# Minibinder design against a DUF2199 domain-containing protein

The target is a DUF2199 domain-containing protein from Micromonosporaceae.

Target sequence: MDEVAFFTHPNRARRPGASRRRWGIRVNGDDLRLLAAEATRDLWLAELSSEDHPELRWRFVLDQHCDLWASELATPSRLLFGEPDDDHRRSQGLWDGRVPLLGCASCGDWECWPLLAMIRVDEDTVVWSAFVQPHRKQWGELPIGPYTFDRAAYEATLAEPEALDADPGWAWSLTGDDPQT

Starting binder: MSRIERHIKVMEELLKEAKENPDDIDVLEEAYLEALARALYIGNEAPGSEYADRAESLYREIRNIVKEGKERR

The predicted pose of the binder on its target:
Amino acid sequence: MDEVAFFTHPNRARRPGASRRRWGIRVNGDDLRLLAAEATRDLWLAELSSEDHPELRWRFVLDQHCDLWASELATPSRLLFGEPDDDHRRSQGLWDGRVPLLGCASCGDWECWPLLAMIRVDEDTVVWSAFVQPHRKQWGELPIGPYTFDRAAYEATLAEPEALDADPGWAWSLTGDDPQT
Amino acid sequence: MSRIERHIKVMEELLKEAKENPDDIDVLEEAYLEALARALYIGNEAPGSEYADRAESLYREIRNIVKEGKERR
Repeated sequence: MDEVAFFTHPNRARRPGASRRRWGIRVNGDDLRLLAAEATRDLWLAELSSEDHPELRWRFVLDQHCDLWASELATPSRLLFGEPDDDHRRSQGLWDGRVPLLGCASCGDWECWPLLAMIRVDEDTVVWSAFVQPHRKQWGELPIGPYTFDRAAYEATLAEPEALDADPGWAWSLTGDDPQT
Repeated sequence: MSRIERHIKVMEELLKEAKENPDDIDVLEEAYLEALARALYIGNEAPGSEYADRAESLYREIRNIVKEGKERR
């Protein structure tokens, strides 16, 4: 069984809504934003190979996503049970029953650059699979997961996410070090 | 205002910030990273449009300011 831990943290003061909290996700101890950065690293490096400032490429990849708003994922939301609402489906156009787990760091919302996954809920398990960036369909399914969680543990952390005082991703954003140099 | 138009407006603000802070490397690098992300989004959503052309122009101008600022160090 894989392990998921939900947490909340303050929004970074880039945009309106600074007093609202974000919904953070750790999978097997790793922040999902970092897992997404690692999974897309080579795809981005290839796409950006001719760009100036190669020293900033990893920082770009690390900063592509933000966490969603806590109000979008906390109860009574059903997104974390694999039930996208009509607004999410219409806005993306490429969902195929997937739901957003991360949003776009640039706009602060999910539409511009989400990370999508299929969520399947059974009697005893929750499975996250088929991760995609819908704005890069040519990338195919990303090498993230699949993850199989114990359903009781999943629901427990969803009901009581840890409230953090700061965004834990702030530290890696400031360093920008490429873990694969 | 449309989502694309909001991205363009932010890119225009990033260009202004870069021009006003040409020796502040932190400001310049942030402007570069944000401009790149927004230009890629617009080029994907509205390829071949006047918005995509405008975004590319803004991005290249910001990129050049950042290059010059880094070279002055």

All structures and outcomes here are computed predictions, and none has been tested by experiment.

## Helix 2 and its flanks

Each step modifies the incumbent, the best binder so far, which at first is the starting design. Step 1 is R3M+E34D+V66R. On helix 1, R3 forms a salt bridge with target E111 and touches C112; on helix 2, E34 pairs with target R14; on helix 3, V66 rests against target H53. Predicted affinity decreases sharply, and the variant is dropped. It has no reliable placement on the target, so contacts cannot show which replacement is responsible.

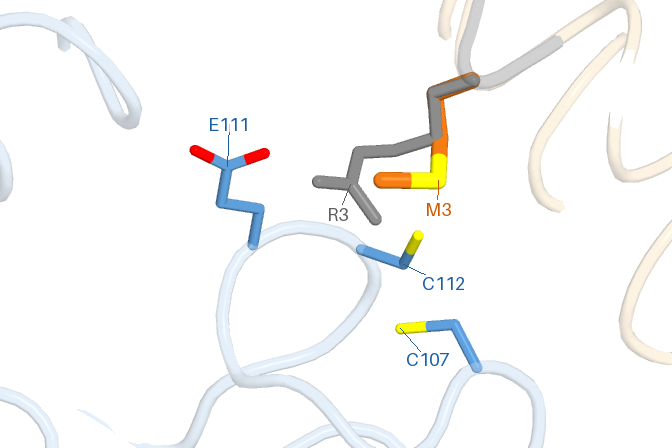
R3M overlaid on the incumbent's pose, with the old side chain gray, the new one orange and target C107, E111 and C112 blue. Only one of the repeated predictions is pictured each time, with dashes for its possible hydrogen bonds; some don't hold up in repeat predictions, and the text doesn't count them.

Step 2, L36Y+L40M, changes the middle of helix 2, where L36 lies against target L48 and F60, and L40 against target W44. The modelled interaction gets much weaker, and the incumbent stays. No dependable bound arrangement emerges. Tyrosine may fit poorly in the hydrophobic space that L36 fills, though methionine could also contribute.

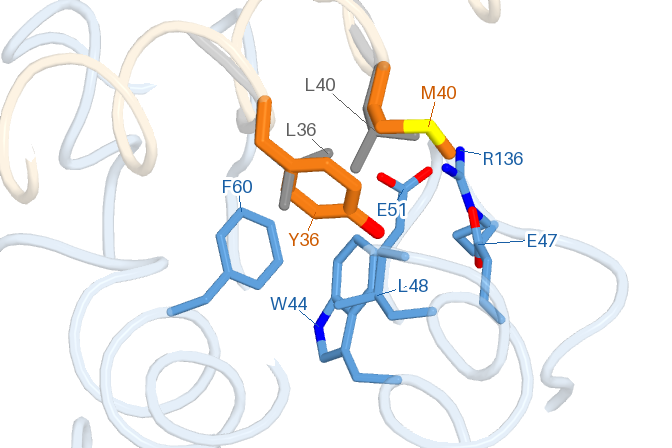
L36Y+L40M overlaid on the incumbent's pose, near target W44, L48 and F60.

Step 3 is L33F+P47K+R60N. Binder L33 touches target R59 and F60, while P47 in a loop and R60 on helix 3 have no lasting target partner. A large decrease in predicted affinity rules the set out. The binder's position becomes uncertain. Crowding by the new ring is one possible cause, and a looser loop without proline is another.

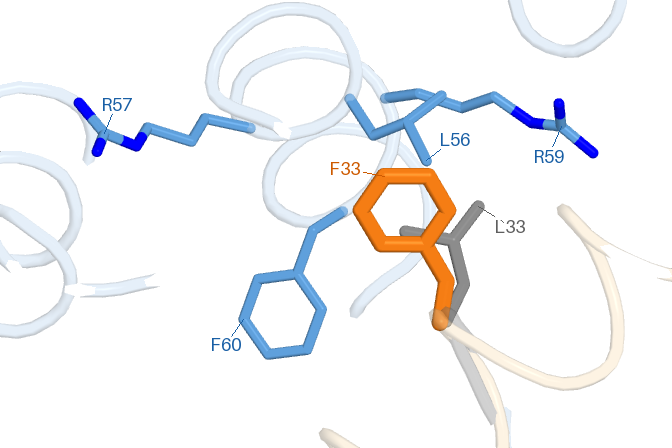
L33F overlaid on the incumbent's pose, beside target L56, R59 and F60.

Step 4 makes A31N+E34D+A37L along helix 2. A31 has no regular contact, E34 pairs with target R14, and A37 touches target F60. Predicted affinity increases, and this variant becomes the incumbent. N31 hydrogen-bonds to target R14, D34 turns to hydrogen-bond with target S106, and L37 reaches target F60, Q64 and W113. Binder Y41 and N44 also pick up target H135, while binder Y59 loses its bond to target E51. Leucine probably fills space that alanine leaves empty, but the polar changes may share the credit.

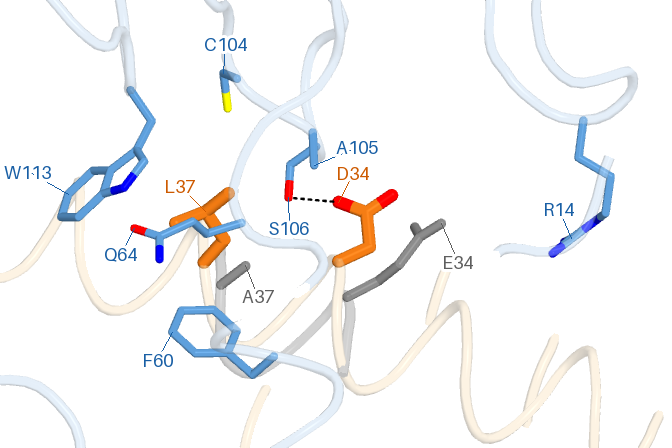
A37L and E34D among target R14, F60, Q64, S106 and W113.

Step 5 is L33I+R38Q. L33 sits against target R59 and F60, and R38 touches target S106 and hydrogen-bonds to its backbone. The modelled interaction weakens greatly, so neither replacement is kept. I33 retains both neighbors and adds target D63, and Q38 still bonds to target S106, but binder D34 loses a hydrogen bond to that serine. Disturbed bonding there may matter, although such modest changes hardly explain so large a loss.

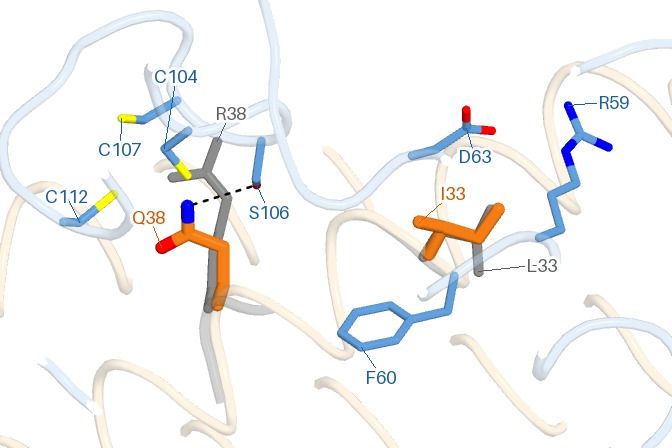
L33I+R38Q with target R59, F60, D63 and S106.

## Helix 1 and the ends of helix 2

In step 6, R3Y+E45Y, the old R3 forms a salt bridge with target E111, and E45 hydrogen-bonds to target H135. Predicted affinity falls steeply, leaving the incumbent in place. Y3 lies against target E111 and C112, while Y45 finds no consistent partner. Aromatic bulk seems a poor substitute for charge at one or both sites.

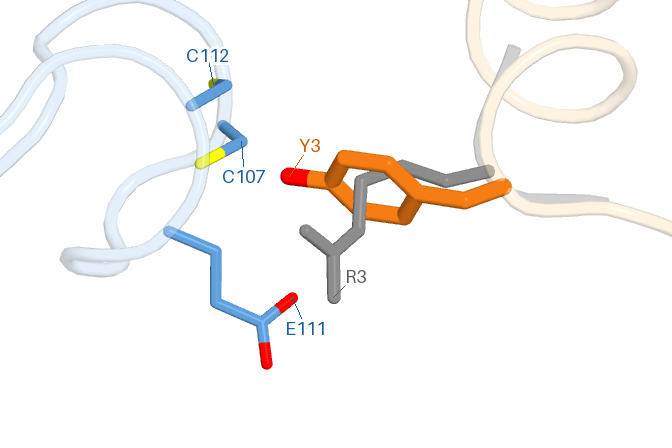
R3Y beside target C107, E111 and C112.

Step 7 is E17I+E29D. E17 on helix 1 pairs with target R14, and E29 on helix 2 pairs with target R59 while touching L56. The result is a far weaker modelled interaction, and the pair is discarded. Neither new residue stays in touch with the target. Isoleucine cannot form a salt bridge, and aspartate probably offers too little reach for target R59 and too little nonpolar surface for L56.

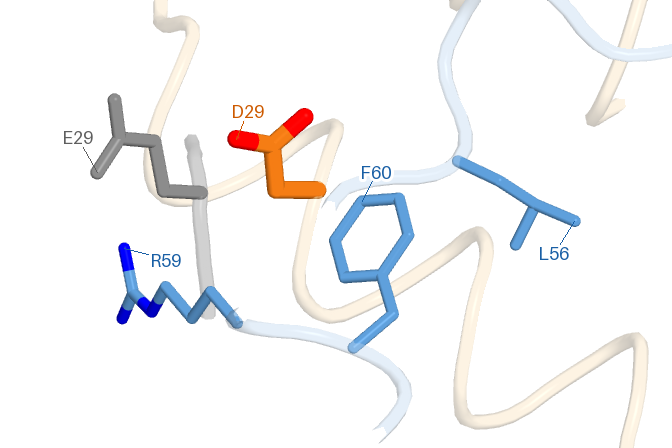
E29D near target L56, R59 and F60.

## The face of helix 2 opposite target W44, F60 and S106

Step 8 is L37A+N44A. L37 contacts target F60, Q64 and W113, and N44 hydrogen-bonds to the backbone of target H135. Predicted affinity decreases by a wide margin, and the incumbent holds. A37 only grazes target F60 and S106, as A44 does H135 and R136. Binder D34 loses part of its hold on target S106, and binder E45 its bond to target H135. The smaller side chains likely leave the helix less firmly seated.

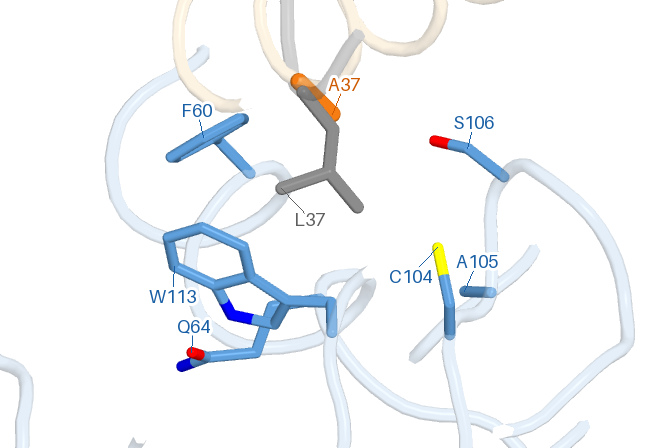
L37A facing target F60, Q64, S106 and W113.

Step 9, L36F+K70L, replaces the leucine against target L48 and F60 and a helix 3 lysine that just brushes target E55. The modelled interaction becomes much weaker, and neither change carries forward. The complex is too uncertain for contacts to be read. Since K70 makes so little contact, a poorly fitting ring at position 36 is the likelier cause, echoing step 2.

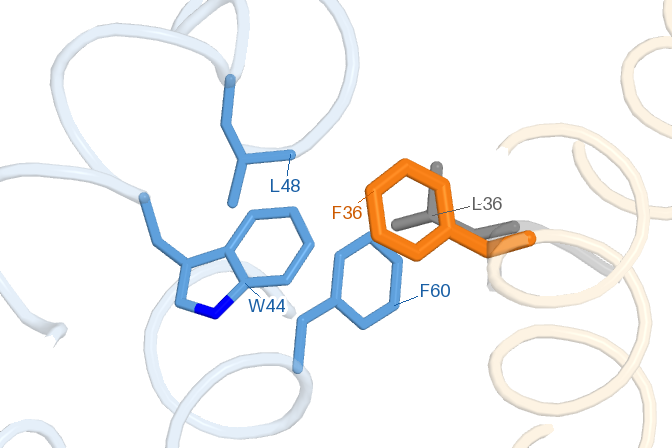
L36F with target W44, L48 and F60.

Step 10 combines Y32N+D34N+L40Y. Y32 hydrogen-bonds to target D52 and touches L56, D34 bonds to target S106, and L40 meets target W44 and F60. Predicted affinity drops heavily, and the variant is set aside. No trustworthy pose remains. Lost ring packing at 32, lost charge at 34 and added bulk at 40 are all plausible causes.

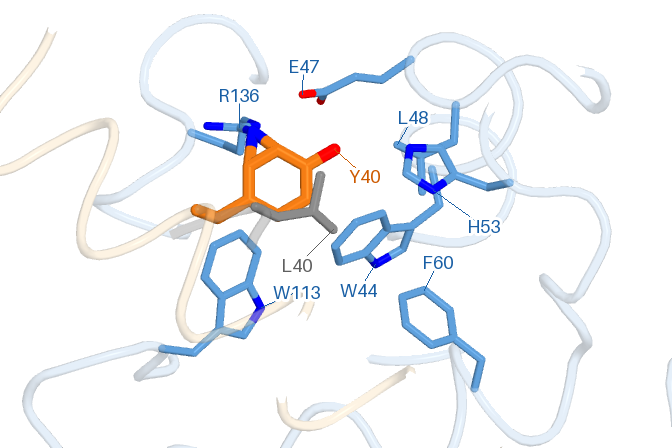
L40Y among target W44, F60, W113 and R136.

Step 11 is D34N+L36A, affecting the aspartate bonded to target S106 and the leucine beside target L48 and F60. The incumbent stays, as the modelled interaction is far weaker. The binder cannot be placed with any certainty. Alanine may leave a hydrophobic gap, and asparagine may accept a hydrogen bond from the serine less well than aspartate does.

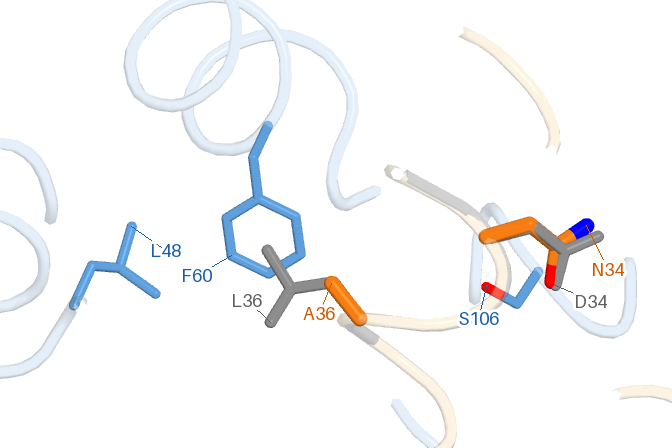
D34N+L36A overlaid on the incumbent's pose, with target L48, F60 and S106.

Step 12 makes N31A+D34Y+L40Q. N31 hydrogen-bonds to target R14 and D34 to target S106, while L40 rests on target W44 and F60. There is a large decrease in predicted affinity, and nothing is retained. The bound geometry is unresolved. Removing the small polar groups introduced in step 4 could account for this, but the effect of glutamine cannot be separated.

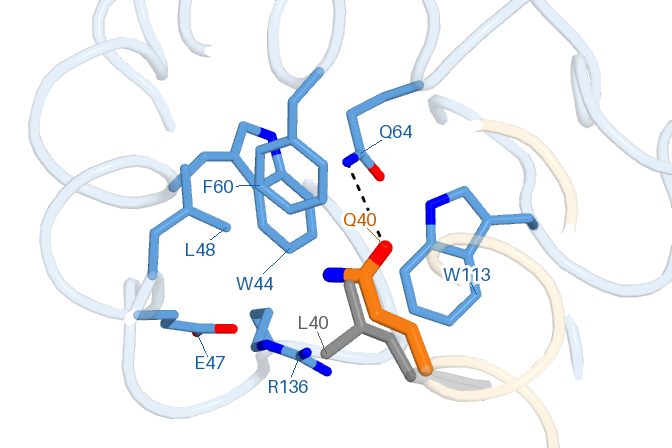
L40Q near target W44, F60, W113 and R136.

Step 13 is D34R+L36I. D34 engages target S106, and L36 lies against target L48 and F60. The modelled interaction weakens severely, so the incumbent is unchanged. With no credible pose, the reasons are tentative: arginine may be too long for this site or be repelled by target R14, and isoleucine branches closer to the backbone than leucine, which may spoil the fit.

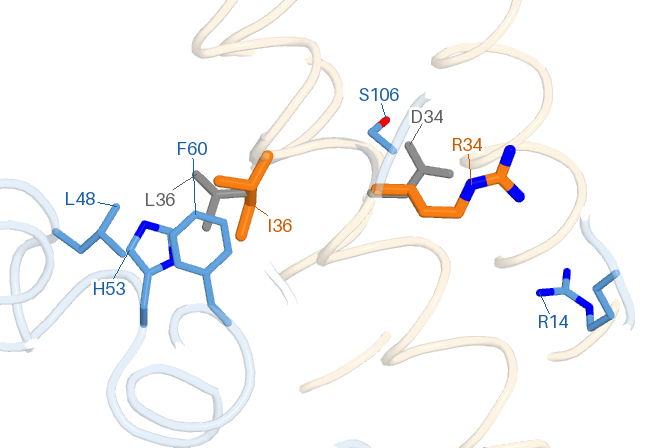
D34R+L36I with target R14, L48, F60 and S106.

Step 14 is L40H+N44A. L40 touches target W44 and F60, and N44 bonds to the backbone of target H135. The modelled interaction gets stronger, and both replacements enter the incumbent. H40 keeps leucine's neighbors and adds target W113. Binder A44 and E45 settle against target H135, although binder H7 loses target C112 and binder L36 loses target L48. The compact histidine ring may suit the nearby tryptophans. N44A also appears in step 8, which suggests that L37A drives the loss there.

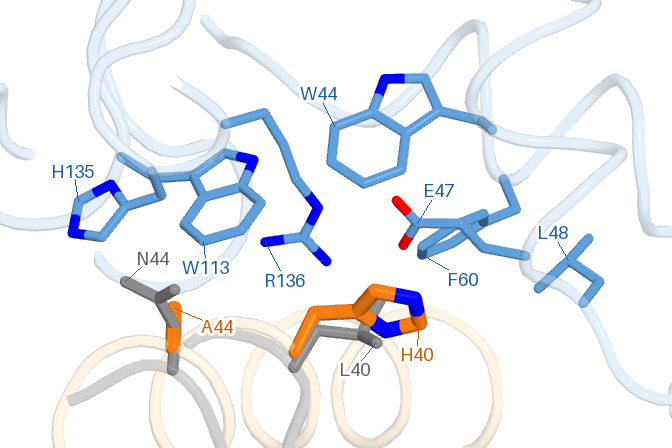
L40H+N44A among target W44, F60, W113, H135 and R136.

Step 15, L33F+A44Q, alters the leucine against target R59 and F60 and the alanine against target H135. Predicted affinity decreases greatly, and the pair is not kept. The binder's placement is again unreliable. L33F is shared with step 3, which points toward a shape mismatch at position 33 without clearing the glutamine.

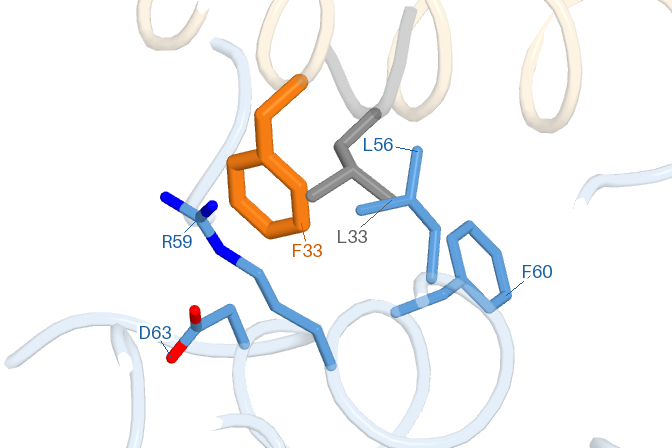
L33F beside target L56, R59, F60 and D63.

## The target loop from E51 to H53

Step 16 makes Y59H+R63S on helix 3. Y59 hydrogen-bonds to target D52, while R63 forms salt bridges with target E51 and D52 and bonds through its backbone to target H53. Predicted affinity increases, giving a new incumbent. H59 touches and hydrogen-bonds to target E51, and S63 keeps the backbone bond to target H53 and adds a side-chain one. Binder Y32 shifts a hydrogen bond from target D52 to E51, while binder H40 and Y41 lose contact with target F60 and W113, respectively. Smaller polar residues may let this loop nestle in more comfortably, even without the R63 salt bridges.

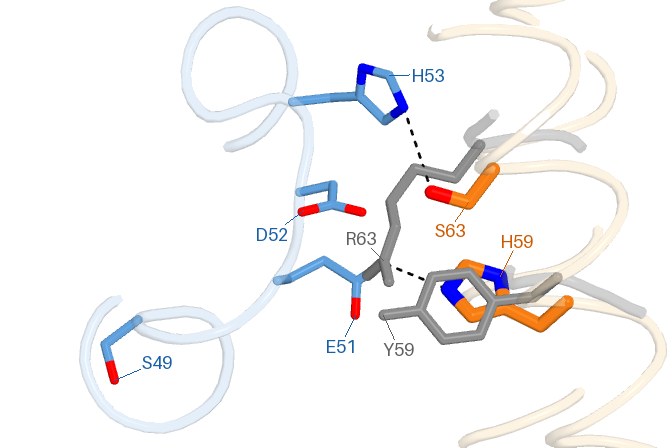
Y59H+R63S with target S49, E51, D52 and H53.

Step 17 is E17D+Y32N. E17 pairs with target R14. Y32 lies against target E51, H53 and L56, hydrogen-bonding to E51 and the D52 backbone. A much weaker modelled interaction leaves the incumbent as it is. No well-defined complex is obtained. Both side chains get shorter, so the salt bridge may fall out of reach, and asparagine is unlikely to cover the surface that tyrosine does.

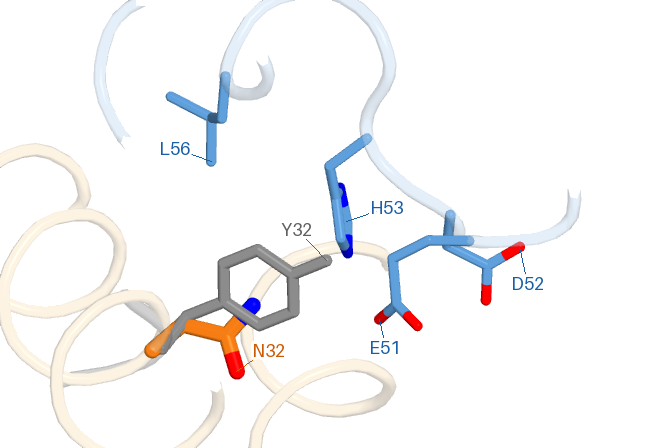
Y32N overlaid on the incumbent's pose, near target E51, D52, H53 and L56.

## The edges near target R59 and R136

Step 18 is E29V+H40S+A44H. E29 touches target L56 and pairs with R59, but sits near the like-charged target E55. H40 contacts target W44 and by now hydrogen-bonds to R136, and A44 rests on target H135. Predicted affinity is essentially unchanged, and the incumbent is retained. V29 keeps the contact with target L56, while S40 touches target W44 and bonds through its backbone to R136. H44 lies against target R136 and hydrogen-bonds to Q138 and the H135 backbone, and binder E30 gains a salt bridge with target R12. Gains and losses may cancel, with valine removing an attraction and a repulsion together.

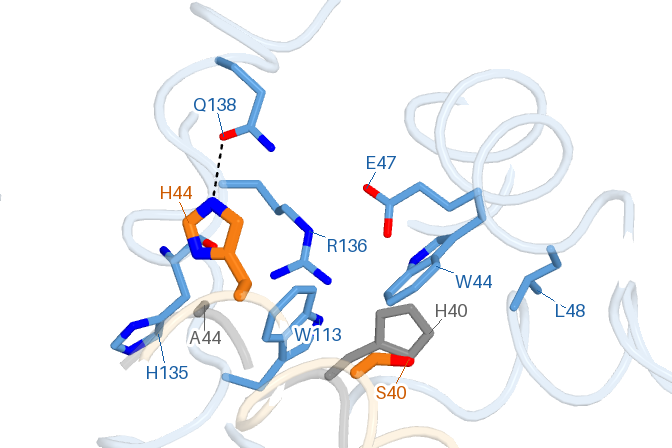
H40S and A44H among target W44, H135, R136 and Q138.

## The whole interface

The best design is the incumbent from step 16, carrying A31N+E34D+A37L+L40H+N44A+Y59H+R63S. Its predicted affinity is far higher than that of the start, and its interface is modelled with confidence.

Final binder: MSRIERHIKVMEELLKEAKENPDDIDVLEENYLDALLRAHYIGAEAPGSEYADRAESLHREISNIVKEGKERR

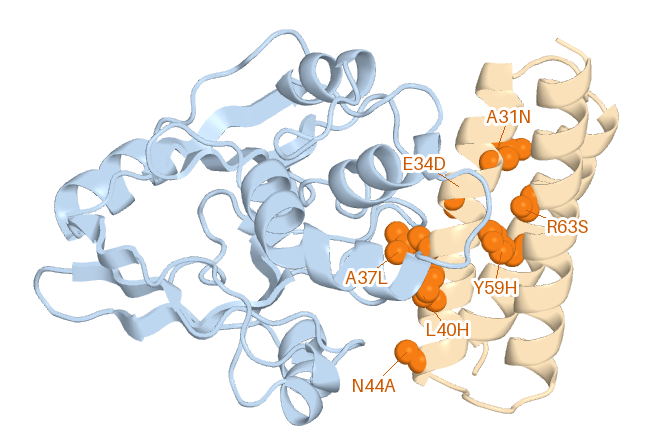
The final complex, with the target pale blue, the binder pale orange and side chains that differ from the start as orange spheres.

## What the predictions favor

Because every step changes several residues, preferences at single positions are inferences. The predictions favor leucines at binder positions 33, 36 and 37, gathered around target F60, with L37 extending to target W113. Shape appears to matter as much as hydrophobicity, since even variants with isoleucine at 33 or 36 lose much predicted affinity.

Around that core, they favor polar groups of suitable length: binder D34 and R38 at target S106, and binder E17 and E30 at target R14. The target loop from E51 to H53 is best served by tyrosine at binder position 32, with histidine at 59 and serine at 63. At the rim, binder R3 pairs with target E111 and binder E45 bonds to target H135. Histidine at 40 with alanine at 44 suits target W44, H135 and R136, though there is some latitude: serine and histidine there, together with valine at 29, do about as well.

The changes to avoid, judging by the combinations tried, are aromatic rings at 33 or 36, alanine at 36 or 37, asparagine or bulky residues at 34, loss of the ring at 32, and removal of the charges at 3, 17, 38 or 45.